Design review of a minibinder against an archaeal Fe-S oxidoreductase

Target, an Fe-S oxidoreductase from Archaea or possibly one domain of it: MNQITYDLLTKICDKCGGRCCYYAKPPLTEERISILLKNGATFDDILFHSYRKLDCKSTGFCIGYDNGRCRFQAVKPETCVAGPFTFDIQNGMLEIYLKHERLCDLVTFLKENPDVYREQYELALQNIKHLVRSLPKEELTELLKVEEDSTDKVSEVPLQEVFSPDCGN

Starting minibinder, 86 residues: NNNVQEKLSPAQVQKLADLLEQGKIKGVPKIKIKKILMAARIDETEEETIYVVALTDEDGIVIVFRITKDKDGNWTGRIMFKLDLN

The predicted pose of the binder on its target:
Amino acid sequence: MNQITYDLLTKICDKCGGRCCYYAKPPLTEERISILLKNGATFDDILFHSYRKLDCKSTGFCIGYDNGRCRFQAVKPETCVAGPFTFDIQNGMLEIYLKHERLCDLVTFLKENPDVYREQYELALQNIKHLVRSLPKEELTELLKVEEDSTDKVSEVPLQEVFSPDCGN
Amino acid sequence: NNNVQEKLSPAQVQKLADLLEQGKIKGVPKIKIKKILMAARIDETEEETIYVVALTDEDGIVIVFRITKDKDGNWTGRIMFKLDLN
């Protein structure tokens, strides 16, 4: 994704005020934890139970939320980079979903701008694949129990392609 | 959603550090601890589960433990992961 497109999507999220950070506890790989700690997170910001994830403030917003922006903007967790796309795994398929427009202002913009949609979708897919490859199986299993309402399926990828030796890495 | 991660008191932290260094937690090796960076328990219905983040005496190595205490008072645990903060 080029910098102009990235900046434009960021401006849309800035105007939104970070609604997606409300009750968001993004899952964390070991790699992401190390990165976040080098970028101002502490172990007090991390929950370890079930699967590793960022905590929330008493306000209900993610610990990374600060006055409409993310403290970790440059090093966002994979699910945060993938937004407004989400995922599930069923029947040997990695399924990709898109949030309804009511939940995320990016969705309206993406639907109106197919080239940007394609770029964000590809970014989301790469981050989701990385997350799925990187999480311990028991943590991925727990993460998949989290229900994601108000989404529509937009694509699927055979799961063996996610875990296969990656010739295009 | 009721899985609140509650920080341990300094006295509770010291007790866990002592148990780890004395090798009294089944399933984890005896370990020398430079400092406990964080320790928290999960409010669960059956077992007390505790996560301990320990800076070891190895330069920059952090170990995260998952420790449980059963109703008989027996401590078991495992290493969840290690980080090299250098």
């Amino acid at each position: 994704m080029n910098q102009i497109t990235y900046d434009l999507l960021t401006k849309i999220c800035d105007k939104c005020g970070g609604r997606c950070c409300y009750y968001a506890k993004p899952p964390l790989t070991e790699e992401r934890i190390s990165i976040l700690l080098k970028n101002g997170a502490t172990f007090d910001d991390i929950l370890f139970h079930s699967y590793r994830k960022l905590d929330c403030k008493s306000t209900g917003f993610c610990i990374g939320y600060d006055n409409g922006r993310c403290r970790f903007q440059a090093v966002k967790p994979e699910t945060c980079v993938a937004g407004p796309f989400t995922f599930d795994i069923q029947n040997g398929m990695l399924e990709i979903y898109l949030k309804h427009e009511r939940l995320c202002d990016l969705v309206t913009f993406l639907k109106e701008n197919p080239d940007v949609y394609r770029e964000q979708y590809e970014l989301a897919l790469q981050n989701i694949k990385h997350l799925v490859r990187s999480l311990p199986k028991e943590e991925l299993t727990e993460l998949l129990k989290v229900e994601e309402d108000s989404t529509d399926k937009v694509s699927e990828v055979p799961l063996q392609e996610v875990f296969s030796p990656d010739c295009g890495n | 959603n009721n899985n609140v991660q509650e920080k341990l008191s300094p006295a509770q932290v010291q007790k866990l550090a002592d148990l780890l260094e004395q090798g009294k937690i089944k399933g984890v090796p005896k370990i020398k601890i430079k400092k406990i960076l964080m320790a928290a328990r999960i409010d669960e219905t059956e077992e007390e589960t505790i996560y301990v983040v320990a800076l070891t005496d190895e330069d920059g190595i952090v170990i995260v433990f998952r420790i449980t205490k059963d109703k008989d008072g027996n401590w078991t645990g495992r290493i969840m992961f290690k980080l090299d903060l250098n």

The site combined helical target residues, including E30, I33, F43 and D44, with a target loop carrying I46, L47, F48, H49 and R52. The binder met it with a face built from five strands. Binder M38 and V53 lay against both target phenylalanines, while V62 touched target F43 and V64 touched target F48. Around this hydrophobic centre, binder Q5 hydrogen-bonded to the target loop's backbone and binder K7 paired with target D44.

Every structure and outcome here was computed, and none reflects a measured affinity. Each mutant was made from, and compared with, the parent sequence, meaning the best design at that point. Residues belong to the binder unless marked as the target's.

Mutant 1. F81->L replaced a ring on the fifth strand that touched target E30, I33, F48 and R52. The swap was predicted to weaken binding greatly. Leucine reached only target E30 and I33, and Y51 lost its hydrogen bond to target H49. The shorter, branched side chain probably could not span the gap between the target's helix and loop.

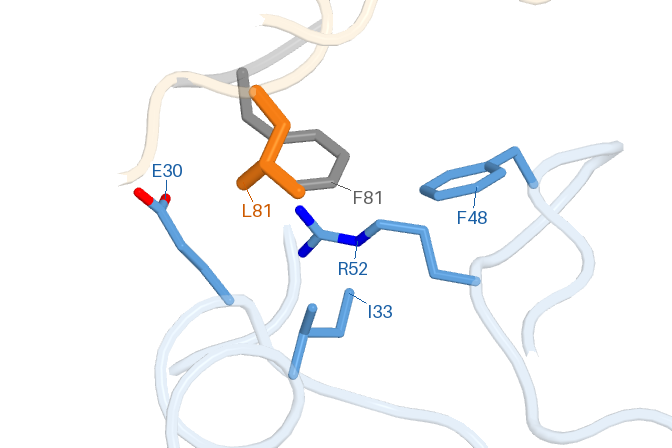
F81->L, with the old side chain in gray, the new one in orange and target E30, I33, F48 and R52 in blue. Throughout, dashed lines are the polar contacts of just the one model drawn; a bond that most other predictions lack is treated as absent in the text.

Mutant 2. V62->F + M80->F + L85->Y introduced aromatic rings. V62 had rested on target F43, M80 had grazed target F48 and R52, and L85 had grazed target L37. This mutant was expected to be a much weaker binder. It could not be placed reliably on the target. Crowding near target F43 was plausible, though no swap was isolated.

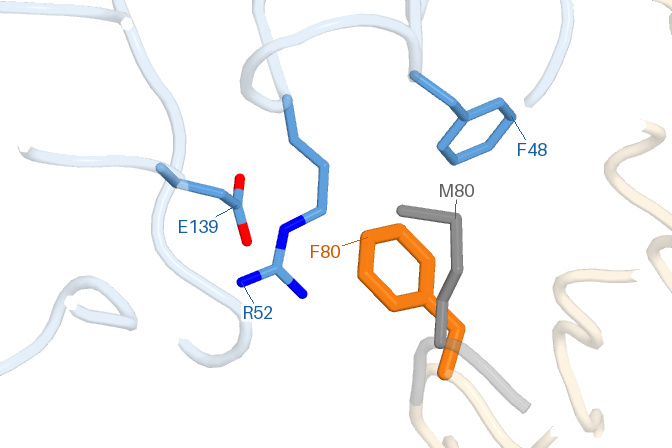
M80->F beside target F48, R52 and E139.

Mutant 3. F81->W enlarged the ring lying against target E30, I33, F48 and R52. The change was predicted to be severely damaging. No dependable binding arrangement emerged, which suggested that the broad indole did not fit the space available.

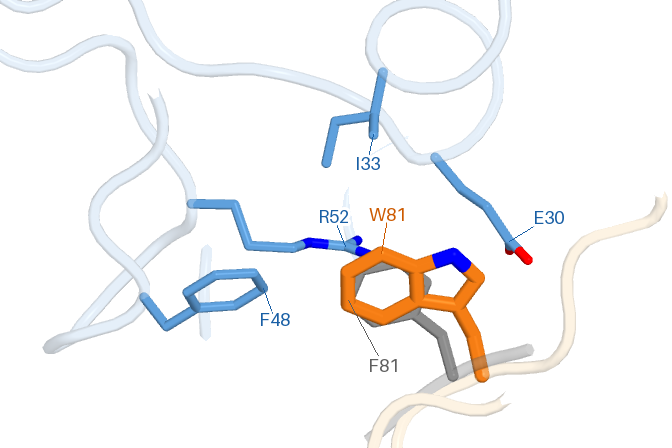
F81->W among target E30, I33, F48 and R52.

Mutant 4. V62->K + V64->I + K82->M altered the fourth-strand valines, which touched target F43 and F48 respectively, and a lysine that skimmed target E30. Together they were predicted to weaken binding sharply. K62 hardly reached target F43, I64 shifted onto that ring, and M82 had no steady partner. I42 and E44 also lost contact with target H49. A charge beside the hydrophobic centre may have been the main cost.

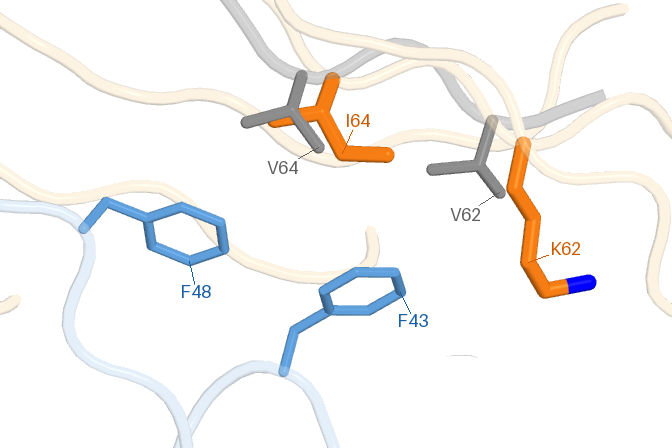
V62->K + V64->I with target F43 and F48.

Mutant 5. Q5->Y + K7->N + E44->L changed the polar rim. Q5 had bonded to the backbone of target I46 and F48 and leaned on target L47, K7 had formed the salt bridge to target D44, and E44 had bonded to target H49. A far weaker binder was expected. The modelled complex was unreliable, perhaps because several interactions that orient the binder were removed at once.

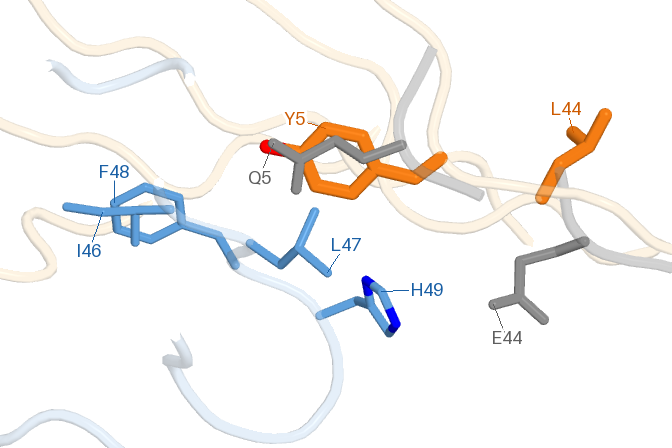
Q5->Y + E44->L along target I46, L47, F48 and H49.

Mutant 6. Y51->E replaced a third-strand tyrosine that lay against target F48 and H49 and hydrogen-bonded to the histidine. It was predicted to be highly damaging. With no trustworthy placement, the cause remained uncertain. Glutamate may have been costly to bury near target F48, or may have supported the binder's sheet poorly.

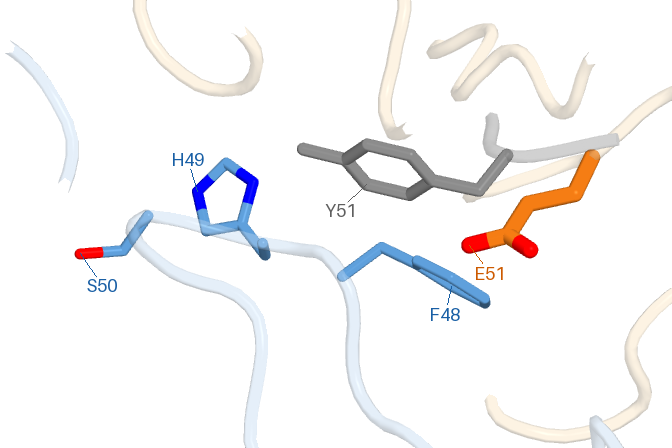
Y51->E laid onto the parent sequence's pose, near target F48, H49 and S50.

Mutant 7. Q5->I + I42->L + Y51->S changed residues facing the target loop. Q5 had gripped its backbone, I42 had touched target H49, and Y51 had met target F48 and H49. The combination was predicted to weaken binding substantially, and its position on the target was unresolved. Isoleucine cannot make glutamine's side-chain hydrogen bonds, which may have contributed.

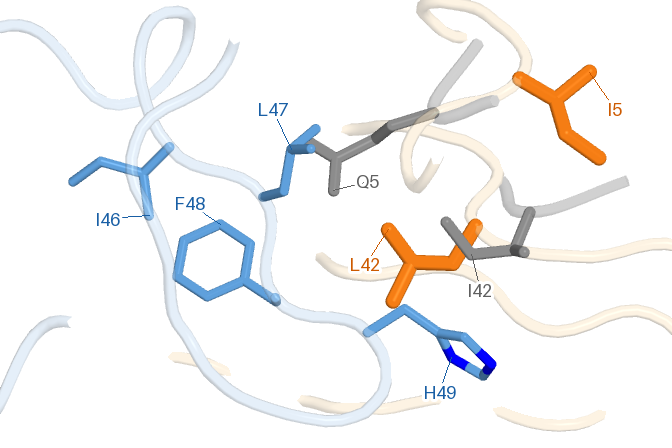
Q5->I + I42->L laid onto the parent sequence's pose, beside target I46, L47, F48 and H49.

Mutant 8. E44->H + V62->W + F81->W replaced the hydrogen-bond partner of target H49, the valine on target F43 and the ring between the target's helix and loop. The result was expected to be a much weaker binder. No credible complex formed in the prediction. F81->W alone had behaved similarly, so little could be learned about the other swaps.

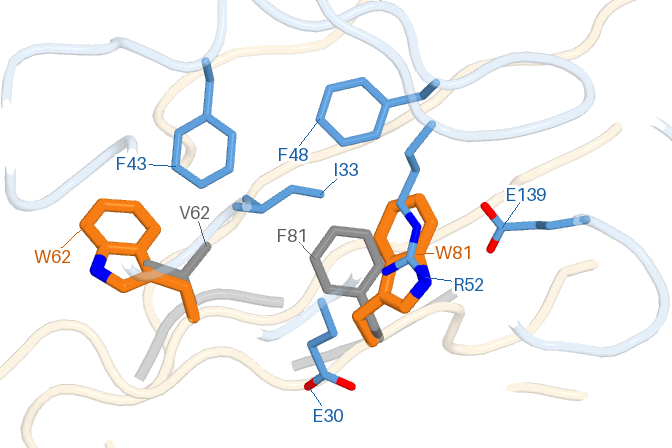
V62->W + F81->W with target E30, I33, F43, F48, R52 and E139.

Mutant 9. N3->M + F81->E + K82->Y changed a loop residue with no steady contact, the ring on target E30, I33, F48 and R52, and the lysine skimming target E30. The set was predicted to be tolerated, with no clear gain, and was not kept. E81 formed a salt bridge with target R52 but sat near the like charge of target E30. The backbone of Y82 bonded to target E30, and M3 met target H49, which lost its bonds to E44 and Y51. Gains and losses may have cancelled.

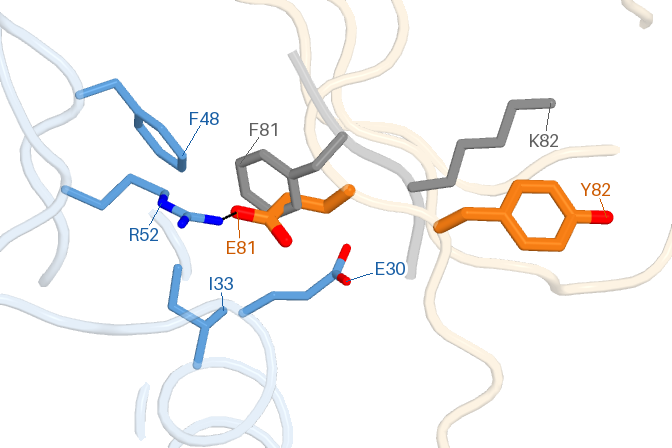
F81->E + K82->Y beside target E30, I33, F48 and R52.

Mutant 10. V62->W exchanged only the valine resting on target F43. This was predicted to weaken binding drastically. The binder had no reliable placement, suggesting that position 62 lacked room for a large ring, as mutants 2 and 8 had hinted.

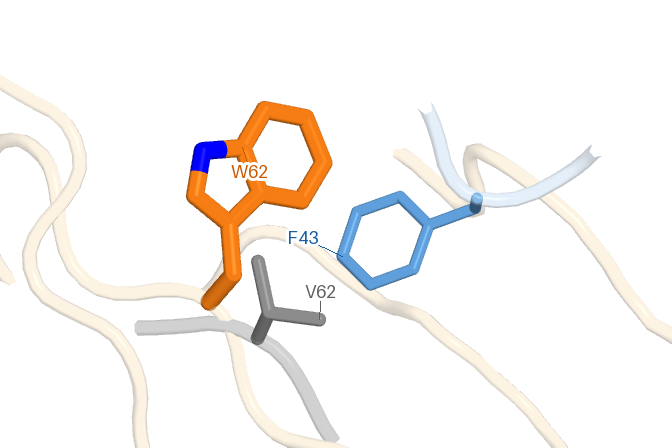
V62->W next to target F43.

Mutant 11. A40->Q + E44->Q + L83->I replaced an alanine with no steady contact, the glutamate bonded to target H49 and a leucine on target F43. These swaps were predicted to be tolerated, leaving binding about level, and the parent sequence stayed. Q40 brushed target D44, Q44 had no steady partner, and I83 met target S34. Y51 left the target loop, but I42 gained target F48 and a backbone hydrogen bond to target H49, possibly compensating.

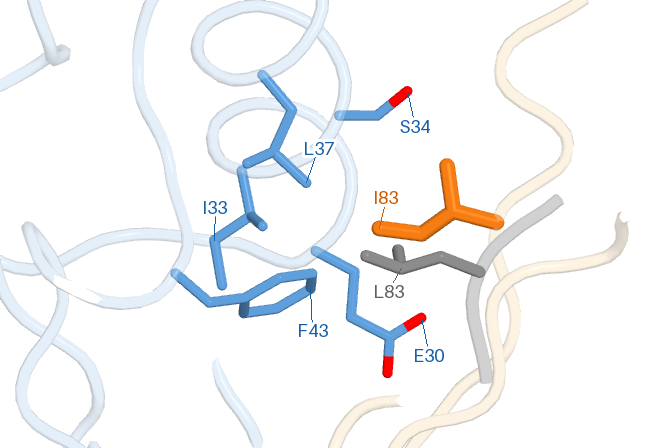
L83->I among target E30, I33, S34, L37 and F43.

Mutant 12. K7->R + M38->F + L85->E altered the lysine paired with target D44, the methionine on target F43 and F48, and the leucine grazing target L37. They were predicted to be very damaging. R7 kept the salt bridge, F38 touched both rings and target D44, and E85 made no steady contact. Binder L37 lost target F43, V53 lost target F48, and Y51 lost its hydrogen bond. The rigid F38 may have displaced its neighbours, but its effect was not isolated.

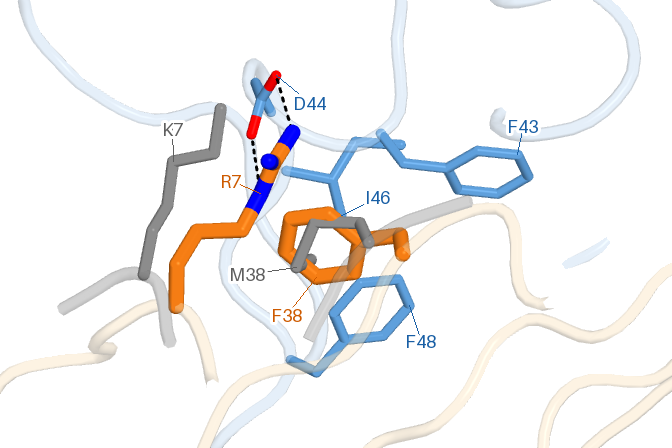
K7->R + M38->F with target F43, D44, I46 and F48.

Mutant 13. V62->T replaced the valine on target F43 with a similarly shaped residue bearing a hydroxyl. The swap was predicted to strengthen binding, and this mutant became the parent sequence. T62 still touched target F43, now joined by A54, while I42 and V52 gained target F48. Y51 left that ring, and both Y51 and E44 lost their bonds to target H49. A small branched residue apparently suited the space. Similar shifts had appeared in mutants with no predicted gain, so the contacts did not fully explain the benefit.

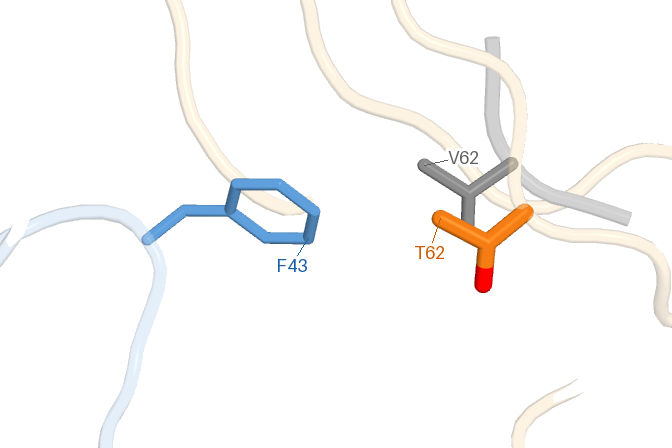
V62->T next to target F43.

Mutant 14. N3->S + G77->A + M80->L was made with T62 in place. In that parent sequence N3 touched target H49, G77 had no steady contact, and M80 lay on target F48. The mutant was expected to be a weaker binder. S3 moved to target L47, A77 remained uninvolved, L80 kept target F48, and L85 lost target S34. These modest shifts pointed to no single cause.

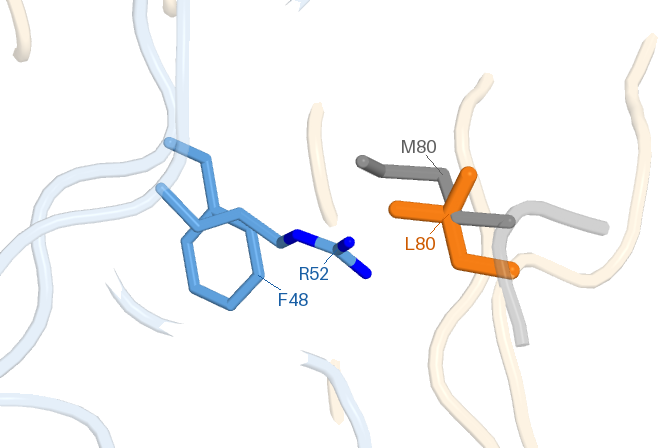
M80->L beside target F48 and R52.

Mutant 15. L37->Q + D43->E + F81->M changed second-strand residues touching target F43 and H49 respectively, plus the ring on target E30, I33, F48 and R52. The combination was predicted to be advantageous, and all three swaps joined T62 in the parent sequence. Q37 kept target F43, E43 had no steady contact, and L83 gained target E30. M81 gave up target R52 but held target E30, I33 and F48. Flexible methionine may have spanned the gap that leucine could not, although the predicted gain belonged to the whole set.

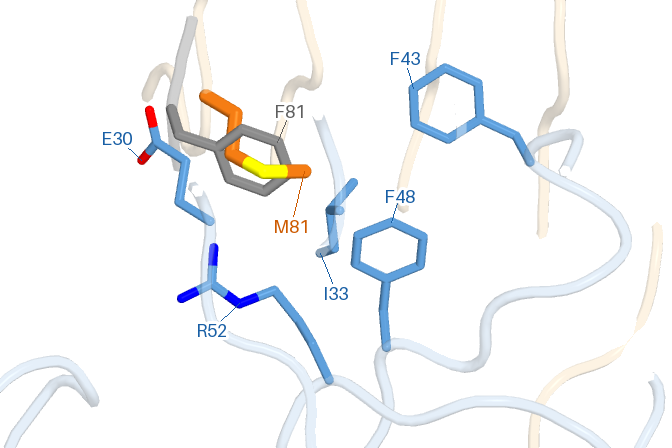
F81->M among target E30, I33, F43, F48 and R52.

Mutant 16. N2->E + L83->T + D84->E replaced a loop residue with no steady partner, the leucine on target E30 and an aspartate grazing target K38. Binding was predicted to weaken. E2 stayed free, E84 still only grazed target K38, and T83 merely brushed target S34. M80 gained target R52, but M81 lost target F48. The smaller, polar residue at 83 may have loosened packing along the fifth strand.

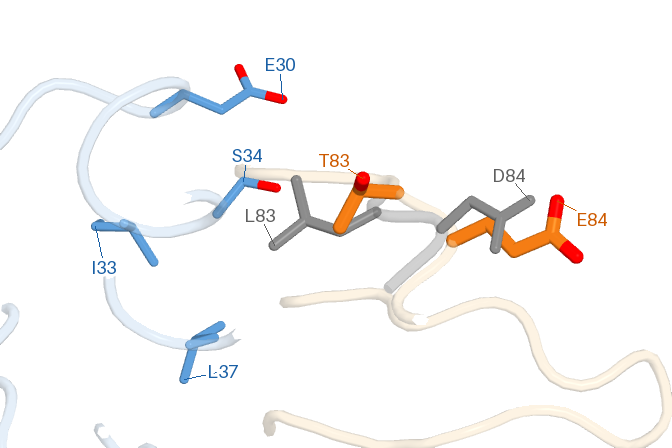
L83->T + D84->E near target E30, I33, S34 and L37.

Mutant 17. N1->D + V4->N + M81->H changed an asparagine skimming target K25, a valine on target H49 and the methionine on target E30, I33 and F48. This mutant was expected to be a far weaker binder. D1 grazed target H49, and N4 stayed against it. H81 hydrogen-bonded to target E30 and R52 but left target I33 and F48, while L83 lost target E30 and L85 lost target S34. The new polar bonds probably did not repay the lost packing.

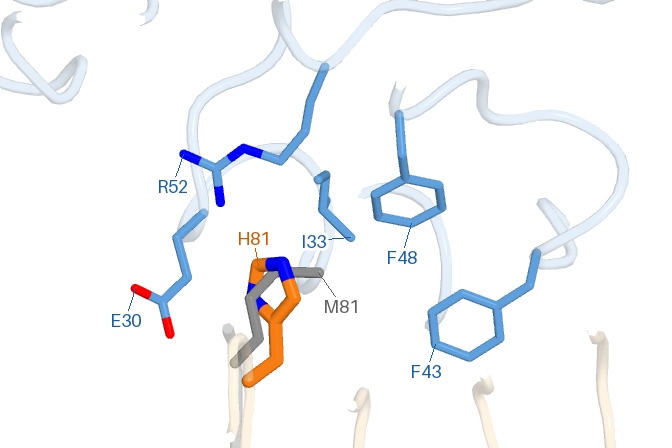
M81->H among target E30, I33, F43, F48 and R52.

The best design was mutant 15, carrying L37->Q + D43->E + V62->T + F81->M. It was expected to be a much stronger binder than the starting design, and its interface was predicted with confidence.

Final sequence: NNNVQEKLSPAQVQKLADLLEQGKIKGVPKIKIKKIQMAARIEETEEETIYVVALTDEDGITIVFRITKDKDGNWTGRIMMKLDLN

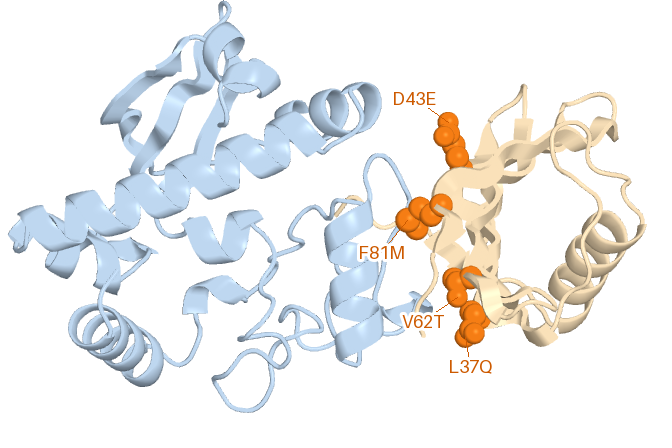
The final complex, with the target in pale blue, the binder in pale orange and side chains that differ from the start as orange spheres.

The predictions favored close packing over target F43 and F48, supplied by binder Q37, M38, I42, V52, A54, T62, V64 and M80. Position 62 did best with a small branched side chain, and threonine there was the only predicted gain traced to a single swap. Position 81 favored a hydrophobic side chain reaching both target I33 and F48, methionine in the best design, with L83 and L85 lying along the target helix. At the rim, every favored design kept Q5 for hydrogen bonds to the target loop's backbone and K7 opposite target D44, though neither was changed alone. The hydrogen bonds from E44 and Y51 to target H49 appeared dispensable.

The predictions disfavored tryptophan at 62 or 81, leucine at 81 and glutamate at 51. Evidence from combined swaps also argued, less firmly, against phenylalanine or lysine at 62, phenylalanine at 38, histidine at 81 and threonine at 83.